# A helical minibinder for a hydroxymethyldihydropteridine pyrophosphokinase

The target is 2-amino-4-hydroxy-6-hydroxymethyldihydropteridine pyrophosphokinase.

Target sequence: MYLGLGSNLGDRKQNLLQAESLLNLLIVEASSFYDTEPVDFLEQPWFLNRVLKIETDLPPRKLLQRCQQVEIKMGRKREIPKGPRIIDIDILFYGDLIVNEPDLIIPHPGIPERKFVLDPMNEIAQGFIHPQLQQPIHEILQSCPDNSVVIRRADLA

Starting binder sequence: NRIWEIGYAVWRQLSRAQLEEQYRLIRARYEQLAAAPPEEYGAGWRAERLARLRMNLDIIEELLRQ

A model of the two together, with the target as the first chain:
């Protein structure tokens, strides 16, 4: 499974590390941190993003609940759509499952158009096959129309 | 100009080597998008993306002059 983490308020790196700790999941691999230009609402701080490869026995709905509990505990704000937030945690993939339920869509529908997801995914899982698109991550990235700036921050490791 | 200042705060944290690498990558993307057929993208969307890429190039150029 793959999770996407993002933060653009406060100490962004510590927010991501705290969320990783609070998730209490087996982290098999983590991408570098990436500084990423906001896509929709431009007058906000840039995000720090990371992708985690995890392993869990939690079903998709329980995994979502775990992610949401961590977001709530860390003081998630929802007053401005797509605006600044302390932490966001998204389920990107759950193996090869396709889930299409209210509040739970897996693979995450934004993946093909978001470099801030695709660049970290390409770092740790370039050959991973998107179960709907039937394409590896590196091909999806090549055809991604997103021109936002995404900077690998290897210096923050 | 808030958007400029927000971007500048990020770019100034990078080393000169990182700034030079990012400049080359962003310039290549700018040139690729500028050369793309107009009908492939909506004109307003294309102009907006080119302007954002140009702004980032301008910020990096300013920092490299320092």

Every structure and outcome described here is a computed prediction, and none comes from measurement.

## The binder's helices near target W46, V149 and I151

The first design makes the change W11L in helix 1 of the binder, where the tryptophan lies against target W46, V149 and I151. It is a far poorer predicted binder than the starting design. Leucine only grazes I151, and two other contacts go as well: binder L14 with target R153, and binder N56 with target V149. The broad indole ring probably spans this hydrophobic patch and steadies its neighbors in a way that leucine cannot.

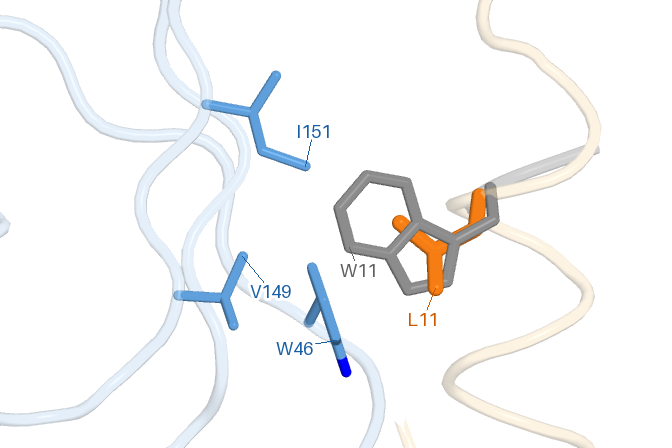
W11L is shown beside target W46, V149 and I151, with the old side chain in gray, the new one in orange and the target's residues in blue. Here and below, any dashes link polar atoms that lie close in one sampled model; the text goes by what most predictions agree on, which may be fewer bonds.

In helix 2, Q22R replaces a glutamine that rests on target I151. The calculation strongly disfavors it and finds no reliable placement for the binder. Target I151 is followed by R152 and R153, so a long, positively charged side chain may be unwelcome here, though without a trustworthy structure that remains a guess.

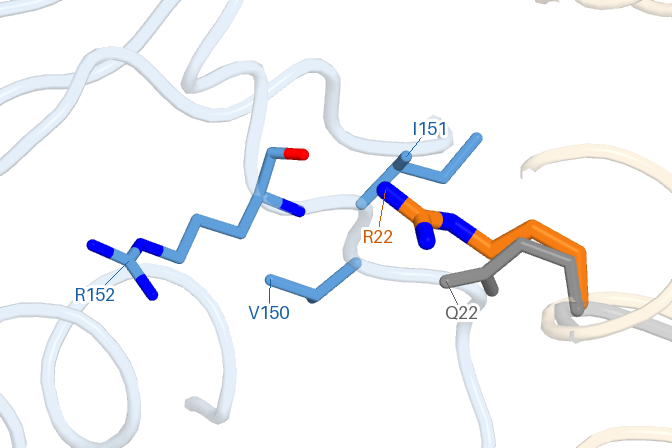
Q22R is shown near target V150, I151 and R152, with the variant laid onto the earlier design's pose.

L53K puts a charge in helix 3, at a leucine that just brushes target N147. This design ranks worse than the starting one. The lysine forms a salt bridge with target E37, but the binder now sits differently on the target. The ion pair apparently does not make up for leaving the original arrangement.

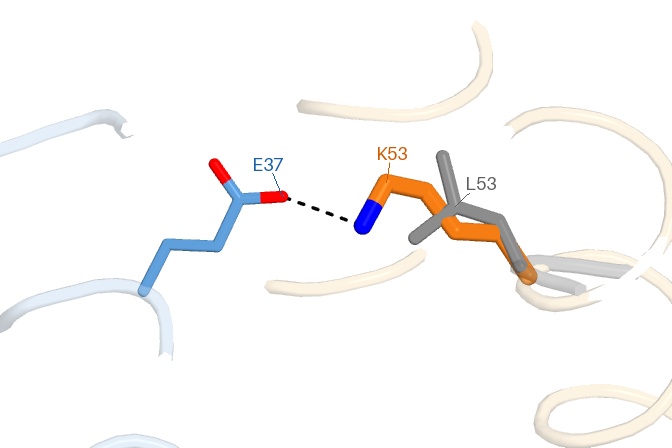
L53K is shown with target E37, the old binder laid onto the new pose.

Back in helix 1, I6Q changes an isoleucine that lies along the target loop at E43, Q44 and P45. Predicted binding is essentially unchanged. Glutamine keeps the contacts with Q44 and P45 while giving up E43, which suggests that this fairly polar loop can accommodate a neutral polar side chain. The starting design remains the running best.

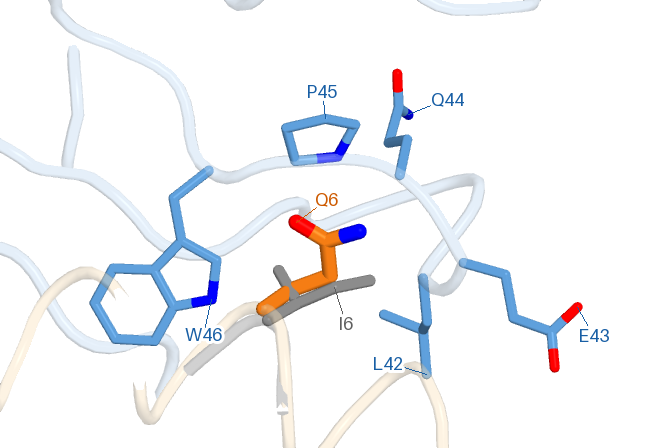
I6Q is shown against the target loop from L42 to W46.

The neighboring change, G7E, adds a side chain where glycine makes only glancing contact with target W46. It is expected to reduce affinity sharply, and the binder no longer has a well-defined position. Glycine may be what lets helix 1 come so close to the tryptophan. Glutamate would crowd that space and bring a negative charge toward target E37, and this design cannot separate the two effects.

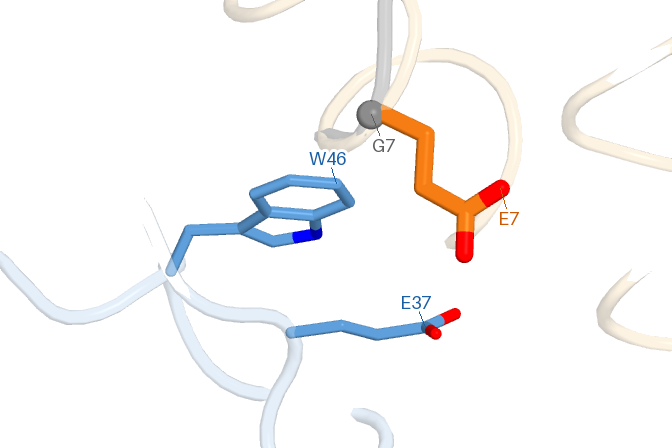
G7E is shown near target E37 and W46.

I26T shortens a helix 2 isoleucine that leans on target V149. The design ranks about level with the running best and is not carried forward. Threonine makes no persistent contact with the target, and binder N56 also loses touch with V149. These particular contacts with the valine seem to contribute little.

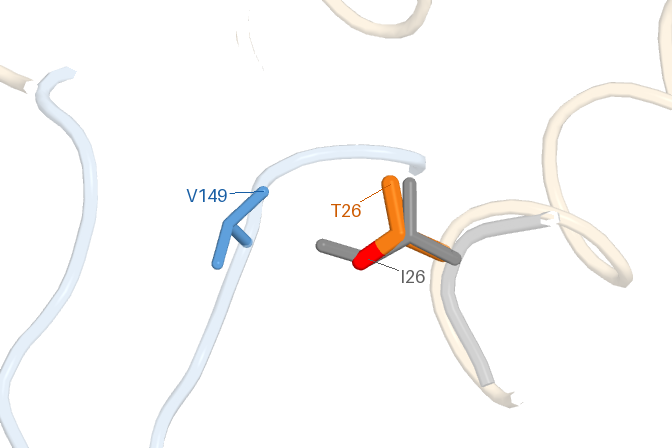
I26T is shown next to target V149.

## Helices 2 and 3 around target E37 and N147

The next design combines R29S and L53H. Binder R29 sits near target K115, another positive charge, while L53 lightly touches target N147. Together the changes are predicted to diminish binding. The binder adopts another orientation, in which S29 and H53 both hydrogen-bond to target E37 and S29 also meets target W46. Any relief from removing the repulsion is evidently not enough, but the loss cannot be assigned to either change alone.

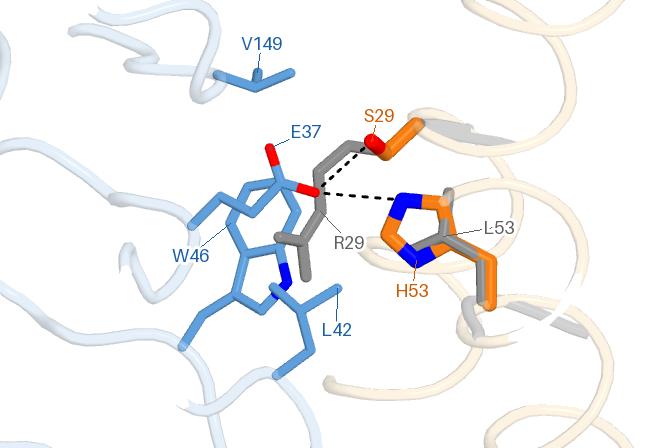
R29S and L53H are shown with target E37, L42, W46 and V149, the old binder laid onto the new pose.

L53A simply trims the same leucine, with its marginal contact to target N147, down to a methyl group. The result is a poorer predicted binder. Alanine has no lasting contact with the target, and binder N56 slips away from target V149. Since every design that replaces L53 ranks worse, the leucine probably matters for something beyond its direct contact, perhaps holding helix 3 in place.

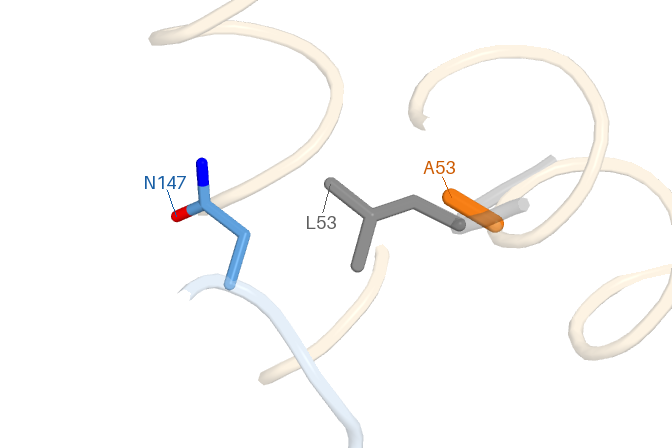
L53A is shown beside target N147.

One turn along, N56R replaces an asparagine that hydrogen-bonds to target E37 and lies against target V149. The design ranks far worse, and the calculation cannot settle on how it docks. Arginine might look like a natural partner for E37, but binder R52 already pairs with that glutamate. Another long cation, hemmed in by target W46 and V149, may have no good place to put its charge.

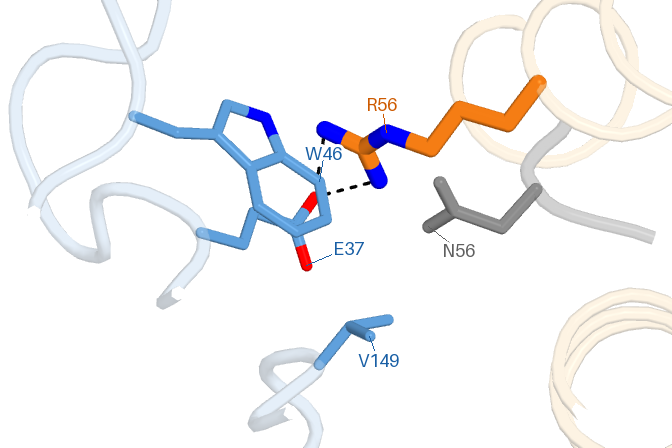
N56R is shown among target E37, W46 and V149.

## Helix 1 from target L42 to R153, and the E37 site

V10I and Q13E arrive together in helix 1. The valine contacts target D35 and W46, and the glutamine only just reaches target R153. The calculation favors this pair over the starting design, making it the running best. I10 keeps the same partners with one more carbon, while E13 forms a salt bridge with R153, despite lying near the negative charge of D35. Fuller packing, the ion pair or both could account for the gain.

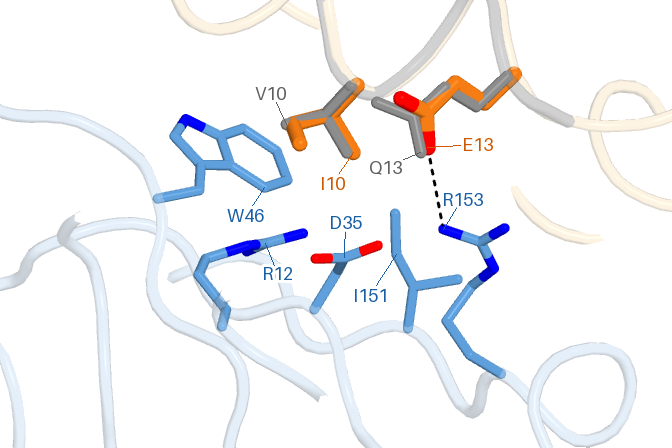
V10I and Q13E are shown with target R12, D35, W46, I151 and R153.

On that background, I3L alters an isoleucine touching target L42 and E43, and G42D alters a binder loop glycine with no regular target contact. The pair leaves expected affinity about where it was and is not kept. L3 meets the same target residues as the isoleucine, and D42 stays out of the interface. Either branched hydrophobic side chain seems to serve at position 3.

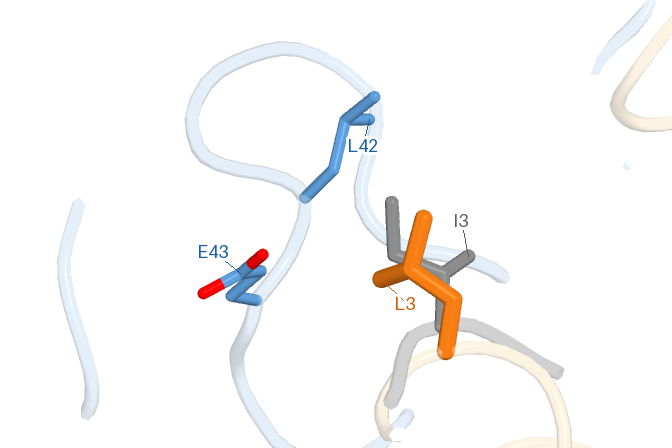
I3L is shown against target L42 and E43.

I26V and N56H change two binder residues that contact target V149, the asparagine also hydrogen-bonding to target E37. The calculation has no real preference between this design and the running best, which stays in place. V26 now barely reaches V149. H56 preserves the hydrogen bond and sets its ring against target E37, W46 and V149. There is evidently room for a flat ring at position 56, although a gain there could be masking a loss at 26.

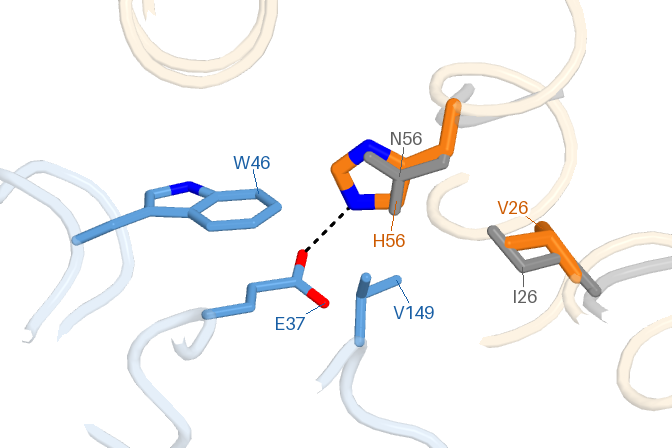
N56H and I26V are shown with target E37, W46 and V149.

R52Y replaces a helix 3 arginine that forms a salt bridge with target E37, hydrogen-bonds to the backbone of target P38, and lies against E37 and L42. The change is predicted to diminish binding greatly. Tyrosine retains only a packing contact with E37, and binder N56 loses its hydrogen bond to that residue. Binder R49 takes up a salt bridge to E37 and hydrogen-bonds to target N147, without rescuing the design. The likely lesson is that arginine at 52 has the reach and geometry to hold both the carboxylate and the loop backbone.

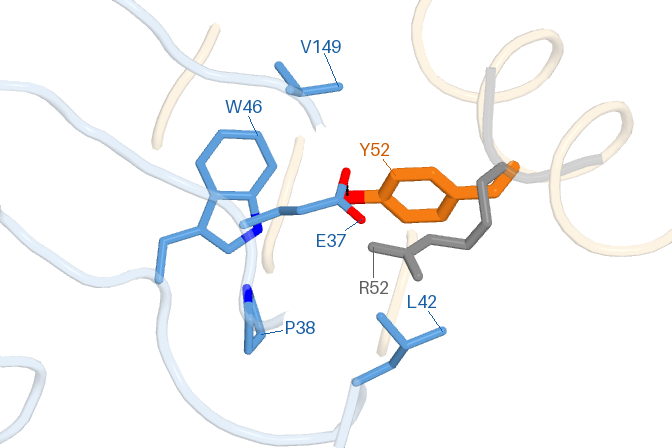
R52Y is shown with target E37, P38, L42, W46 and V149.

I6W puts a large aromatic side chain in place of the isoleucine along target E43, Q44 and P45. This design is a better predicted binder and becomes the running best, retaining I10 and E13. Tryptophan touches the same stretch of loop, so the gain does not come from new partners. Its flat ring probably covers more of that surface, and proline is often a good stacking partner for an aromatic ring.

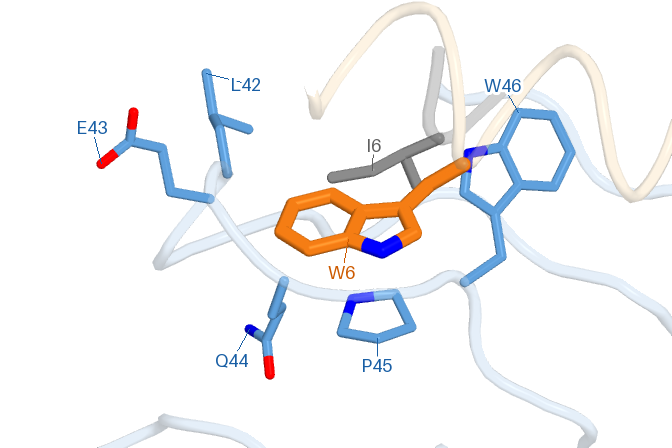
I6W is shown against the target loop from L42 to W46.

## Contacts across the three helices

Q18P in helix 2 is paired with R49K in helix 3. Both original residues are peripheral, with Q18 skimming target D155 and R49 skimming target N147. The calculation heavily disfavors the combination. The binder takes up a different position, with P18 out of contact and K49 forming a salt bridge to target E37 and touching target L42. Proline may disturb helix 2, or lysine may draw the binder toward E37, and the two possibilities cannot be told apart.

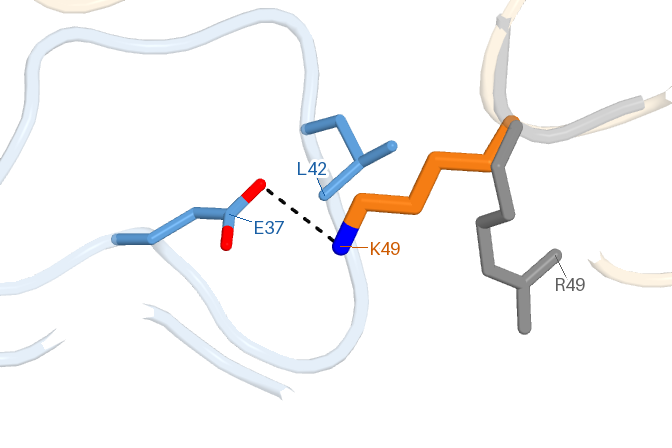
R49K is shown with target E37 and L42, the old binder laid onto the new pose.

The next design has E13Q and N56F. Binder E13 pairs with target R153 while sitting near target D35, and N56 hydrogen-bonds to target E37. Predicted binding hardly moves, and the running best stands. Q13 still reaches R153 through a hydrogen bond, while F56 trades the polar contact for packing against target E37, W46 and V149. Elsewhere, binder W45 meets target N147, R49 bonds to E37 and N147, and R52 packs less against E37. Neither the charge at 13 nor the hydrogen bond at 56 appears indispensable, though the changes may offset each other.

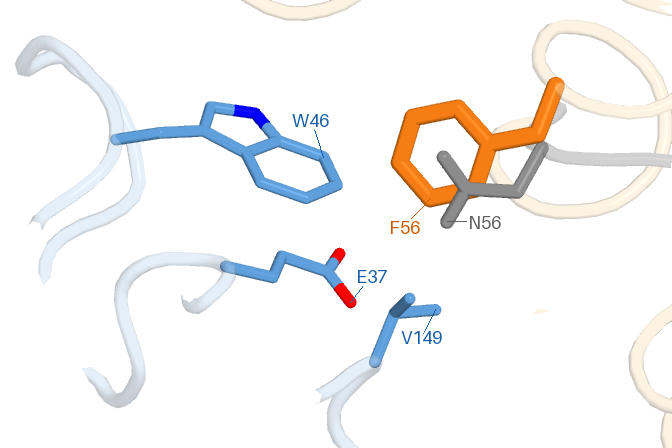
N56F is shown among target E37, W46 and V149.

E13Q appears again with W6E, altering both the salt bridge to target R153 and the ring lying on target E43, Q44 and P45. This design is expected to reduce affinity steeply, and no dependable complex emerges. Because glutamine at 13 is tolerated in other designs, suspicion falls mainly on W6E. Neutral glutamine is acceptable at position 6 in the starting design, so a negative charge beside target E43 is a plausible cause, on top of losing the ring.

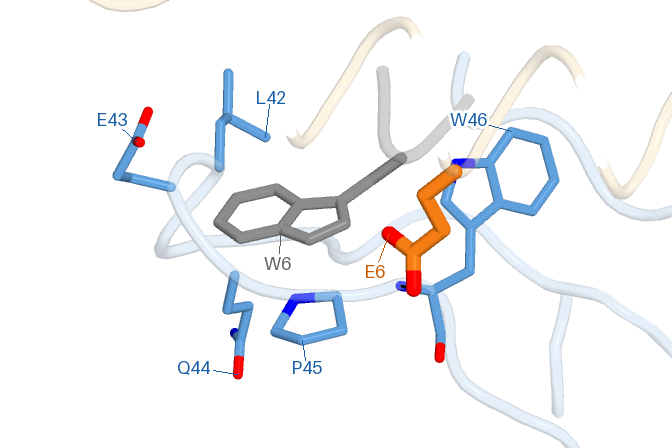
W6E is shown beside the target loop from L42 to W46.

Q22I and R52M make two interface positions hydrophobic. The glutamine rests on target I151, and the arginine engages target E37, P38 and L42. The pair ranks worse than the running best. I22 still contacts I151, but M52 lies against L42 and E43 with none of the arginine's polar bonds, and the binder shifts. Its W6 leaves target E43 and picks up L9 and P84, its I10 moves from target D35 to R12, and its W11 loses target V149. Loss of the R52 anchor would fit the tyrosine result, although Q22I may contribute too.

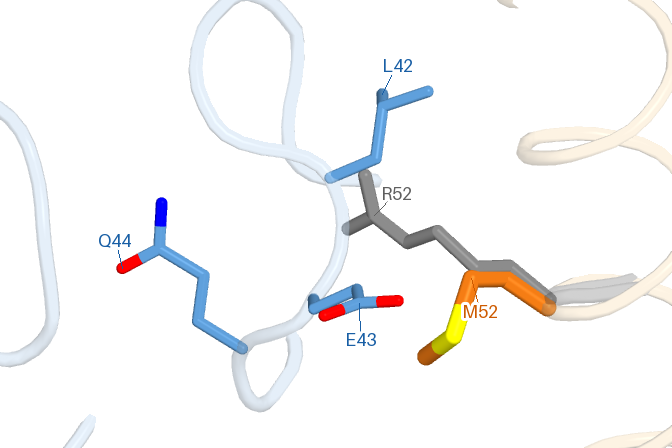
R52M is shown with target L42, E43 and Q44, the old binder laid onto the new pose.

E39D changes a binder loop residue that has no consistent target contact, and R49A shortens the arginine that skims target N147. The two are predicted to boost binding, and both are carried forward. D39 stays clear of the target. A49 fits against N147, and binder R29 goes from packing against that asparagine to hydrogen-bonding with it. A small side chain at 49 may let the binder settle closer to this loop, but an indirect effect of E39D cannot be excluded.

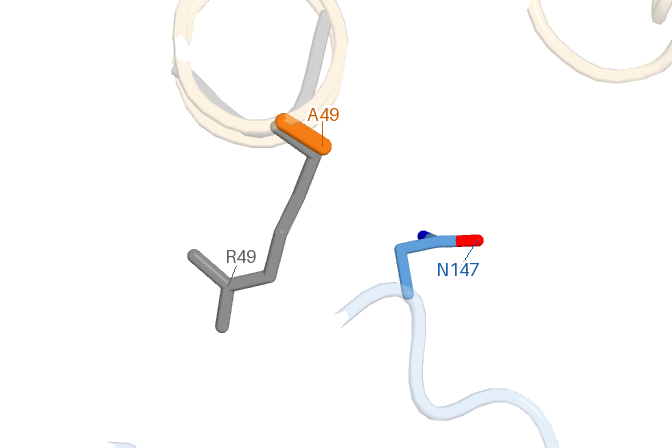
R49A is shown beside target N147.

## The whole interface

That last design is the best overall. It carries I6W, V10I, Q13E, E39D and R49A, ranks far better than the starting design, and has an interface that is modelled with confidence.

Final binder sequence: NRIWEWGYAIWRELSRAQLEEQYRLIRARYEQLAAAPPDEYGAGWRAEALARLRMNLDIIEELLRQ

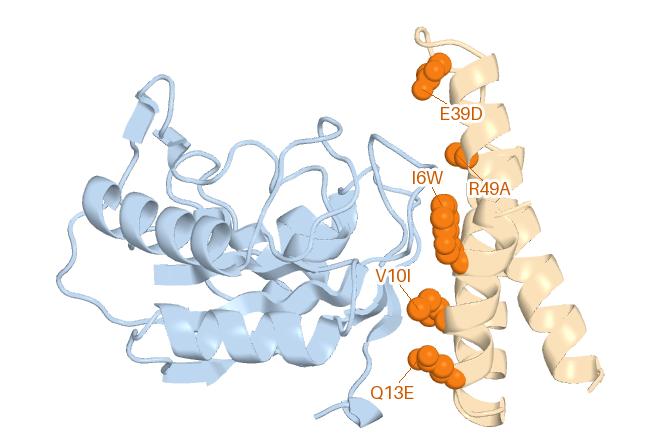
The final complex is shown with the target in pale blue, the binder in pale orange and the side chains that differ from the start as orange spheres.

The predictions favor a binder that covers the target's W46, V149 and I151 with a large aromatic side chain, as W11 does, supported by L14 and Q22 on I151. They favor another tryptophan at binder position 6 along the target's E43 to P45 loop, and keeping glycine at 7 close to W46. On helix 3, they favor arginine at 52 to hold target E37 and the P38 backbone, and leucine at 53, probably for structural support.

Two further gains come from paired changes whose individual shares are unknown. One combines isoleucine at 10, over target D35 and W46, with glutamate at 13 facing target R153. The other combines alanine at 49, beside target N147, with aspartate at 39. There is more latitude at position 3, where leucine can stand in for isoleucine, and at 26, which accepts smaller branched side chains. Position 56 accepts asparagine or a neutral ring in the combinations tried.

The calculation argues against shrinking W11 to leucine, replacing R52 or L53, placing glutamate at 6 or 7, and placing arginine at 22 or 56. Extra bonds to target E37 are no guarantee of improvement, since the designs that gain them by docking differently all rank worse. What the predictions reward is keeping the original anchors and improving the fit around them.